The target is an aspartyl protease from the TACK group, or possibly one domain of it.

Target sequence: MGYVRVKGFVGSPEKVRVEEVDFLVDMGAYYTVLPPELTEDLAIRPMARAELLTADKRKVEAYLSYAYIKIGERDGILPVAIMEAPEPCSV

Starting nanobody, numbered sequentially along the chain rather than by an antibody scheme: QVQLVQSGGGLVQAGGSLRLSCAASVRNPIIGTMGWYRQAPGKQRELVADIRRRGRTNYADSGKGRFTISRDNAKNTVYLQMNRLKPEDTAVYYCHARLLTIDGEDAWGQGTQVTVSS

Structure prediction before any mutation:
């Protein structure tokens, strides 16, 4: 398998709201993806629209933003895609 | 263009029940928090209840314990079950949805009259 599950944190860039989540870490993923229900709760606002390419070469519409992400000892403000997904996915 | 289409409402005796429904016309843009507001004549529009996509609910004190909000994300539909209605619940009830767009737009339903008689 090319992916694992790890606990981490996701929040707004200002860290006003931060939530512990189980990330799916997918070594084959092109984007860090956050589902809209999570970003709504964390006040992570859409900042731009984009057309993204999935691994099977289909084009999907998404919103782009920035989020605070911490996995293990590493943290930072990272670009993210907001789109329908069953769970958060980190690259 | 998002339209919210409401159904339900009407006249009911005190102590009775009504169920309000509200469906969004399209799935795009993504619909976030949905809820219900009400406005009695001469008063400001006030929150009754809202519900997030993950199902967390928030109730105003006026209806807490009597009203239940629920949603069906597959149908983009929100419901308000109103039990043990009182004359004070008489108002126009408006469906509301938060659109998860860059501008943070809101959508409103057309309103439905709820009248509770003694």
């Amino acid at each position: 398998m090319g992916y694992v599950r790890v606990k981490g944190f996701v929040g707004s860039p200002e860290k006003v709201r931060v939530e512990e989540v189980d990330f799916l870490v997918d070594m084959g993923a092109y984007y860090t993806v956050l589902p809209p229900e999570l970003t709504e709760d964390l006040a992570i606002r859409p900042m731009a629209r984009a057309e993204l390419l999935t691994a099977d070469k289909r084009k999907v519409e998404a919103y782009l933003s920035y989020a605070y992400i911490k996995i293990g000892e590493r943290d930072g403000i990272l670009p993210v895609a907001i789109m329908e997904a069953p769970e958060p996915c980190s690259v | 263009q998002v339209q919210l289409v409401q159904s339900g409402g009407g006249l009911v005796q005190a102590g009775g029940s009504l169920r309000l429904s509200c469906a969004a016309s399209v799935r795009n843009p993504i619909i976030g928090t949905m809820g219900w507001y009400r406005q009695a004549p001469g008063k400001q529009r006030e929150l009754v209840a809202d519900i997030r996509r993950r199902g967390r609910t928030n109730y105003a004190d006026s209806g807490k314990g009597r009203f239940t909000i629920s949603r069906d994300n597959a149908k983009n539909t929100v419901y308000l079950q109103m039990n043990r209605l009182k004359p004070e619940d008489t108002a126009v009830y408006y469906c509301h949805a938060r659109l998860l767009t860059i501008d943070g737009e809101d959508a409103w339903g057309q309103g439905t009259q709820v009248t509770v008689s003694s």

Nothing here was measured: every structure was computed, and every effect on binding is a prediction drawn from how the modelled interface was rated.

The first mutant combined G32->P in the nanobody's CDR1 with T101->Y in CDR3. Neither original residue had known partners, because the starting design could not be placed reliably on the target. Together, the mutations were predicted to weaken binding. The mutant's placement was also uncertain, so no contacts explained the result, and the starting design was kept.

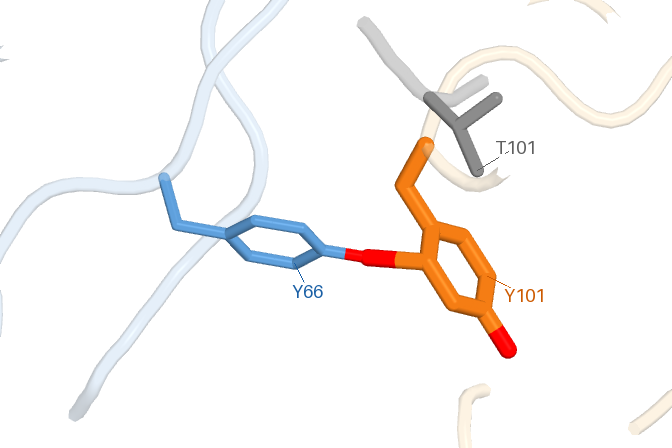
T101->Y near target Y66, with the old binder laid onto the new pose; in the close-ups the old side chain is gray, the new one orange and the target's residues blue. Dashes in these pictures mark polar contacts in a single prediction; the text goes by what most predictions agree on, which may be fewer bonds.

Next came R54->L in CDR2, which traded a positively charged arginine, with no established contacts at that point, for a hydrophobic leucine. It was expected to hurt, and it too left the binding position unresolved. The target carries many acidic residues, so giving up a positive charge may have cost some attraction.

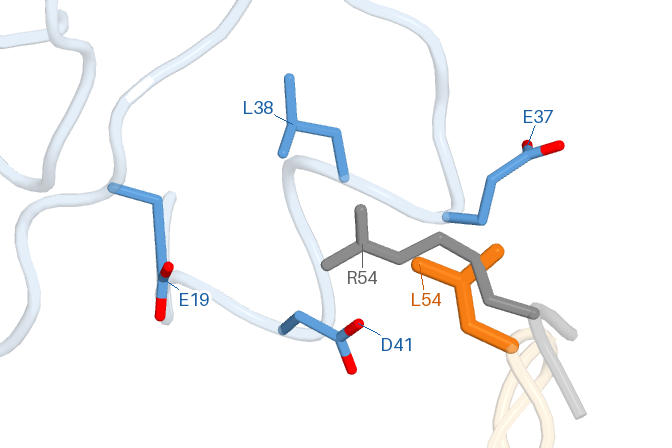
R54->L, with target residues E19, E37, L38 and D41.

G32->Q, again made on the starting design, gave a long polar side chain to a CDR1 glycine whose partners were still unknown. This mutation was computed to be favorable. The nanobody now settled into a credible position, with Q32 resting against the target's E40, a helix residue. Glutamine probably supplied contact surface that glycine could not, and it may also have made the loop less floppy. This mutant became the best design so far.

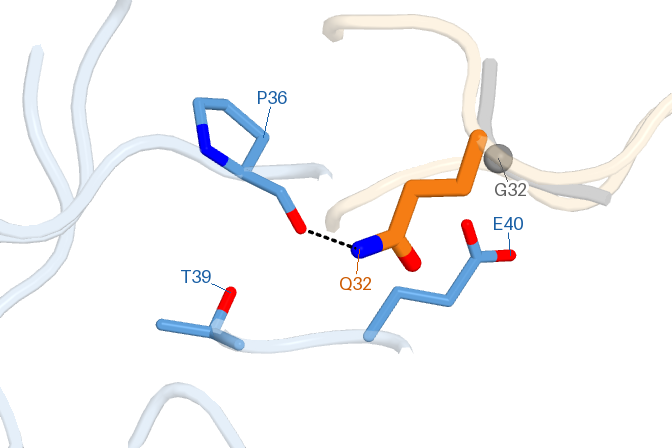
G32->Q, with target residues P36, T39 and E40.

On that background, Q32->Y was paired with I102->E. The glutamine had leaned on target E40, while the CDR3 isoleucine had lain across target P46, M47, A48 and Y63. The pair was predicted to weaken binding, and the complex lost its well-defined arrangement. A charged glutamate is a poor chemical match for that largely nonpolar patch, but the bulky tyrosine could also have been responsible. Neither mutation was kept.

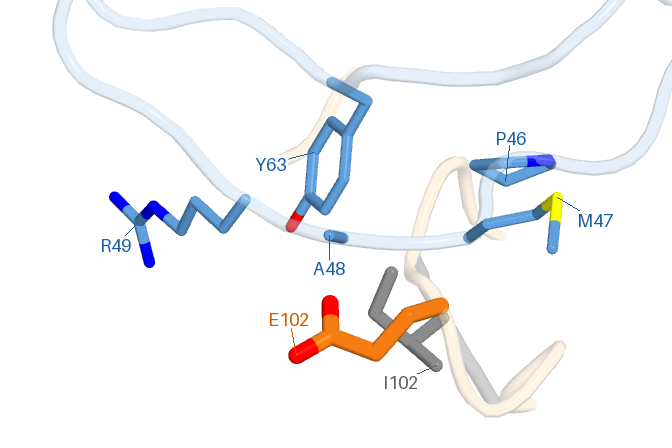
I102->E, with target residues P46, M47, A48, R49 and Y63.

T33->G removed the side chain of a CDR1 threonine that had hydrogen-bonded to target E40 through both its side chain and its backbone. The computed effect was strongly unfavorable, and no dependable binding position remained. Glycine offers E40 no side chain to touch, and its flexibility may have unsettled the neighboring backbone as well.

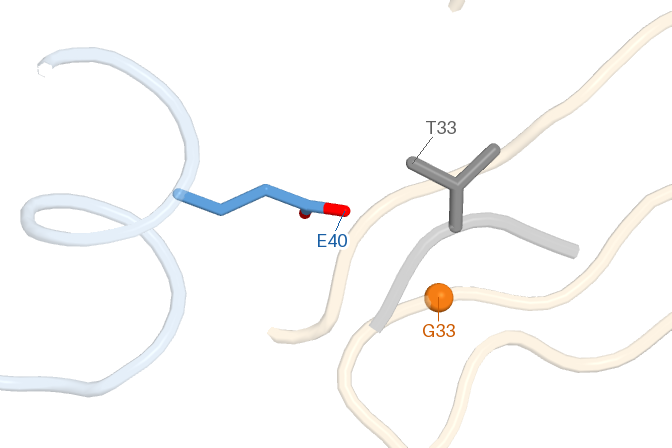
T33->G, with target residue E40.

The isoleucine that covered target P46, M47, A48 and Y63 was then exchanged for the largest aromatic residue, in I102->W. This was expected to hurt binding. The mutant could not be docked with confidence, leaving its contacts unknown. Tryptophan preserved the hydrophobic character, so the likelier problem was that its broad, rigid ring did not fit the space.

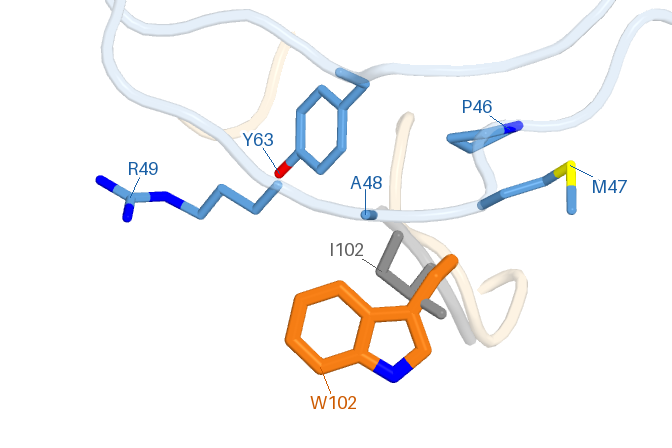
I102->W, with target residues P46, M47, A48, R49 and Y63.

One position earlier in CDR3, T101->S took a methyl group from a threonine that only grazed target P46 and Y63. Predicted binding strengthened. Serine touched the same residues just as lightly, but its neighbors shifted: the nanobody's L100 gained contact with target I82, while I102 lost contact with target P46. The smaller residue may have let the loop seat L100 more fully against the hydrophobic surface. S101 joined Q32 in the best design so far.

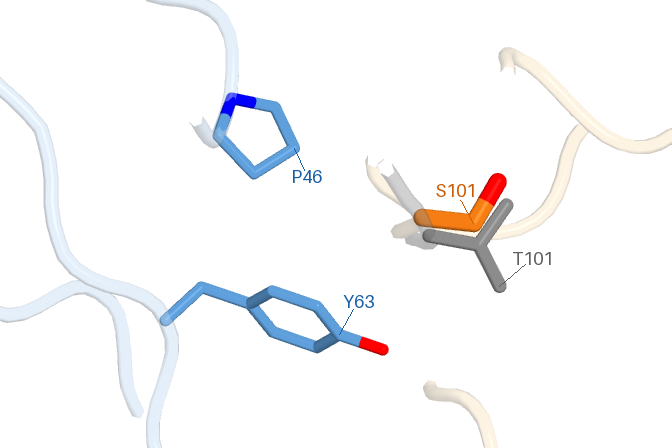
T101->S, with target residues P46 and Y63.

T33->V followed, replacing the hydroxyl of the threonine that hydrogen-bonded to target E40 with a methyl group. In this design the mutation was computed to be unfavorable, and the nanobody's position became uncertain. Valine has nearly the same shape as threonine, which suggested that the side-chain hydrogen bond was useful in this particular setting. The threonine stayed.

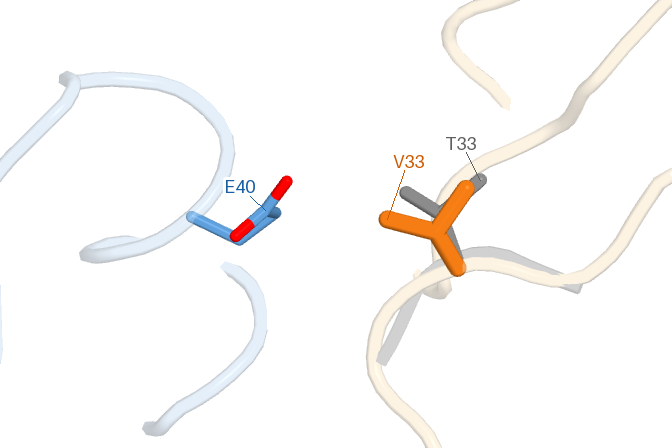
T33->V, with target residue E40.

I102->W was then tested with S101 beside it, in a loop where the isoleucine touched target M47, A48 and Y63. Once again it was predicted to weaken binding and gave no trustworthy complex. The same result on both backgrounds supported the inference that tryptophan was too bulky here.

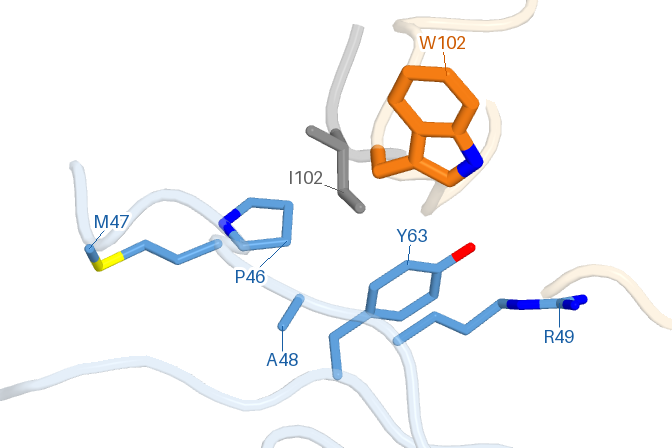
I102->W, with target residues P46, M47, A48, R49 and Y63.

Two adjacent CDR3 residues changed together in L100->A and S101->E. The leucine had nestled among target P36, P46, Y63 and I82, with its backbone hydrogen-bonded to Y63, whereas the serine had only brushed P46 and Y63. This mutant was expected to hurt binding greatly, and it had no clear placement. Alanine would leave much of the leucine's space empty, and glutamate would bring extra bulk and negative charge to a nonpolar area. Either or both could account for the loss.

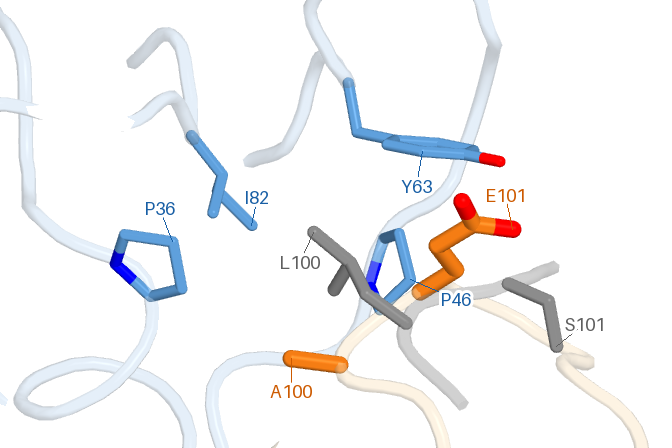
L100->A and S101->E, with the mutant laid onto the earlier design's pose and target residues P36, P46, Y63 and I82 drawn.

Q32->K put a positive charge where glutamine had rested against target E40 and hydrogen-bonded to the backbone of target P36. Predicted binding was essentially unchanged. Lysine kept the contact with E40, but it lost the hydrogen bond and formed no salt bridge. Placing opposite charges near each other was apparently not enough for a gain, and Q32 was retained.

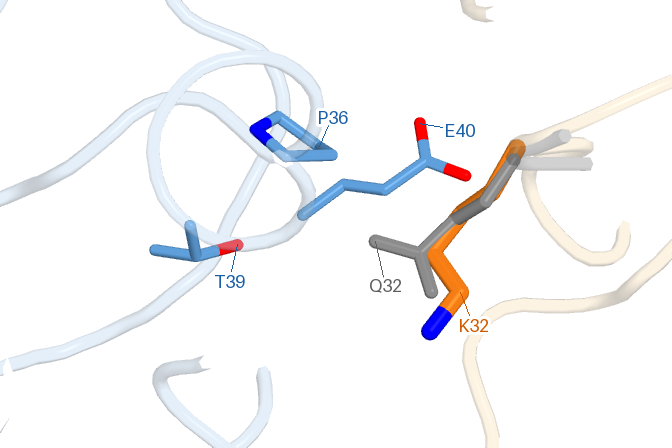
Q32->K, with target residues P36, T39 and E40.

In CDR2, R53->Y replaced an arginine that lay against target E37 and formed salt bridges with E37 and E84. The mutation was computed to be about neutral. Tyrosine still lay against E37, although the salt bridges were gone. Its ring may have provided enough contact to compensate, or those charge pairs may have contributed little, as is common when they are exposed to water. The best design so far kept R53.

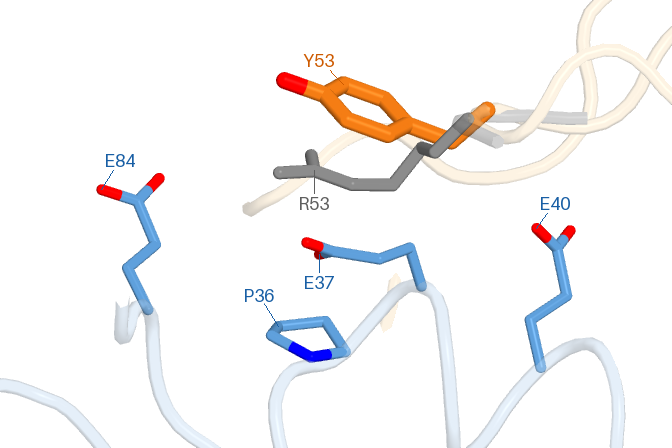
R53->Y, with target residues P36, E37, E40 and E84.

S101->Y introduced an aromatic ring where serine made only glancing contact with target P46 and Y63. It was predicted to weaken binding sharply, and the binding position could no longer be resolved. Along with the predicted gain from threonine to serine, this suggested that position 101 needed to be small. A lightly contacting residue does not necessarily have room to grow.

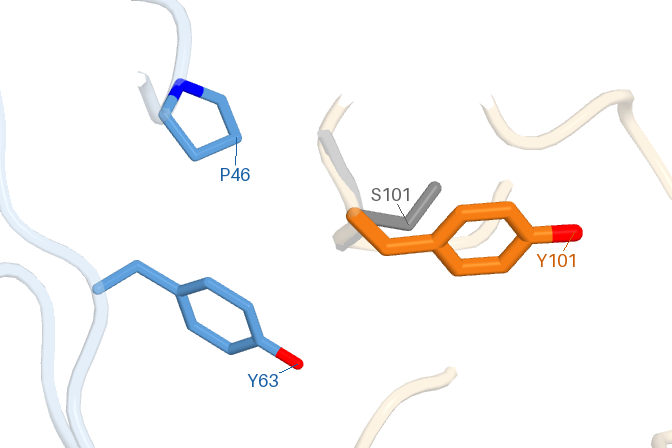
S101->Y, with target residues P46 and Y63.

Another mutant joined T33->S with L100->D. The threonine had been hydrogen-bonded to target E40, and the leucine had sat among target P36, P46, Y63 and I82 while bonding to Y63 through its backbone. The combination was computed to be highly unfavorable, with no reliable complex. Serine keeps a hydroxyl, whereas aspartate puts a charge into a hydrophobic site, so L100->D was the more plausible cause. The two effects were not separated, however.

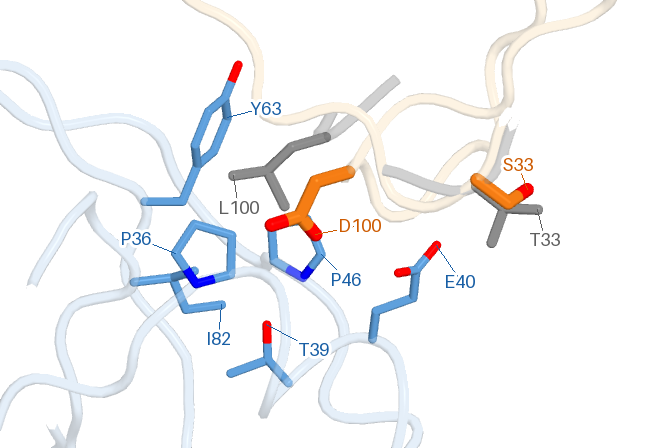
L100->D and T33->S, with the mutant laid onto the earlier design's pose and target residues P36, T39, E40, P46, Y63 and I82 drawn.

I30->R in CDR1 was made together with E105->D in CDR3. The isoleucine had contacted target P36 and E84, and the glutamate had no consistent partner on the target. These mutations were expected to help. R30 only skimmed target Y63, and D105 still had no lasting contact. Elsewhere, the nanobody's Q32 gained contact with target P36, and its R52 no longer sat close to the like-charged target R17. The benefit may have come from this readjustment or from added positive charge near an acidic surface, but neither mutation could be credited alone. Both were carried into the best design so far.

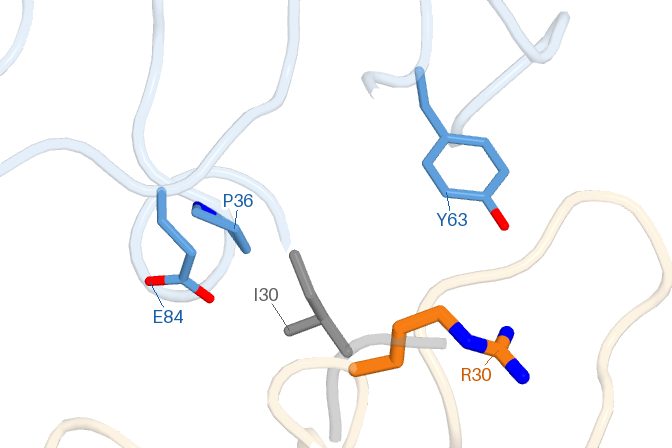
I30->R, with target residues P36, Y63 and E84.

Q32->L exchanged glutamine for a nonpolar residue of similar size. By then the glutamine touched target P36 and E40 and hydrogen-bonded to the P36 backbone. The swap made little difference to predicted binding. Leucine touched both residues without the hydrogen bond. Since glutamine, lysine and leucine performed comparably, this position seemed to depend more on filling the space than on a particular polar group. Q32 remained.

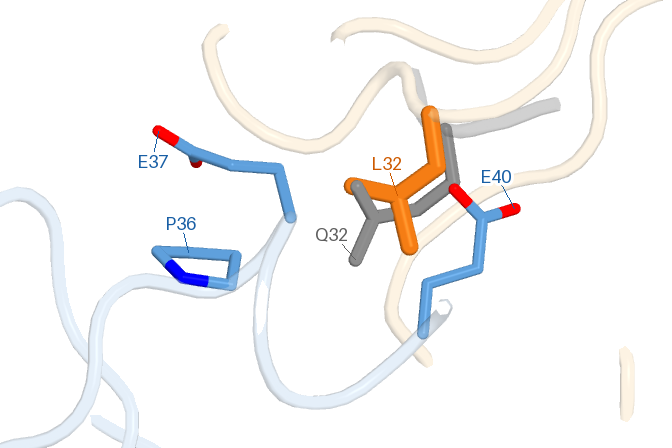
Q32->L, with target residues P36, E37 and E40.

T33->V was then combined with I102->V. The threonine had held its side-chain and backbone hydrogen bonds to target E40, and the isoleucine had touched target M47, A48 and Y63. The pair was predicted to strengthen binding and was kept. V33 rested against E40 without those bonds, while V102 reached target P46 as well as M47, A48 and Y63. New salt bridges also appeared, linking the nanobody's R52 and R98 to target E40 and its R56 to target D41.

The smaller residue at 102 may have let the nanobody settle differently, with arginines taking over the threonine's polar role at E40. That would explain why T33->V had been computed to be unfavorable alone yet was tolerated here. The background had also gained R30 and D105 since then, and I102->V was never tested alone, so the credit could not be assigned.

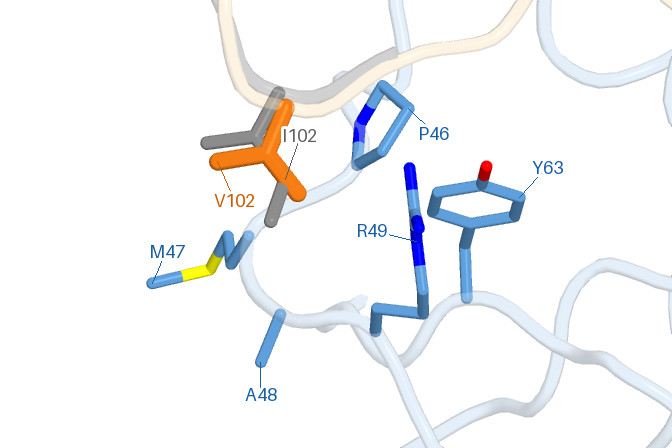
I102->V, with target residues P46, M47, A48, R49 and Y63.

That mutant was the best design overall, carrying I30->R, G32->Q, T33->V, T101->S, I102->V and E105->D. It was predicted to bind far more strongly than the starting nanobody, although its modelled interface was only moderately confident.

Final sequence: QVQLVQSGGGLVQAGGSLRLSCAASVRNPRIQVMGWYRQAPGKQRELVADIRRRGRTNYADSGKGRFTISRDNAKNTVYLQMNRLKPEDTAVYYCHARLLSVDGDDAWGQGTQVTVSS

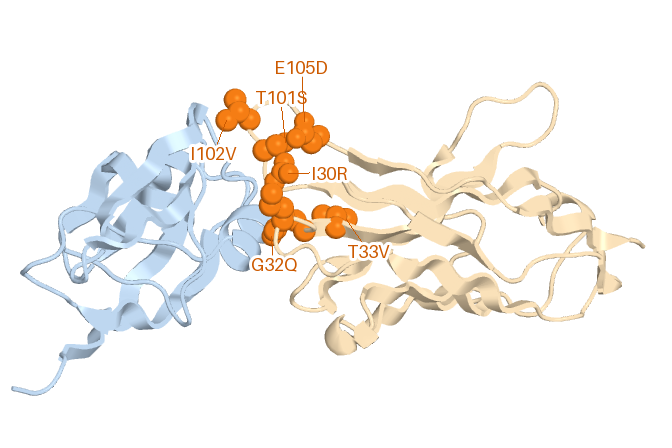
The whole final complex, with the target in pale blue, the nanobody in pale orange and the side chains that differ from the start as orange spheres.

For this target, the predictions favored compact hydrophobic residues in CDR3. The nanobody's L100 occupied the surface formed by target P36, P46, Y63 and I82, and V102 covered target P46, M47, A48 and Y63, with a small serine preferred between them. In CDR1, position 32 accepted glutamine, lysine or leucine beside target E40. Position 33 suited threonine, or valine in the design where arginines paired with E40.

The target's acidic residues were met by the nanobody's arginines: R52 and R98 at E40, R53 at E37 and E84, R54 at E19 and D41, and R56 at D41. Of these, R53 could become tyrosine at little predicted cost, and R56 still lay close to the like-charged target R17.

The predictions argued against glycine at 32 or 33, tyrosine at 101 and tryptophan at 102. They also disfavored shrinking L100, acidic residues at 100 to 102, and proline or tyrosine at 32, though that evidence came only from paired mutations. Overall, they favored a snug nonpolar CDR3 on the target's hydrophobic patch, with positive charge facing the acidic surface beside it.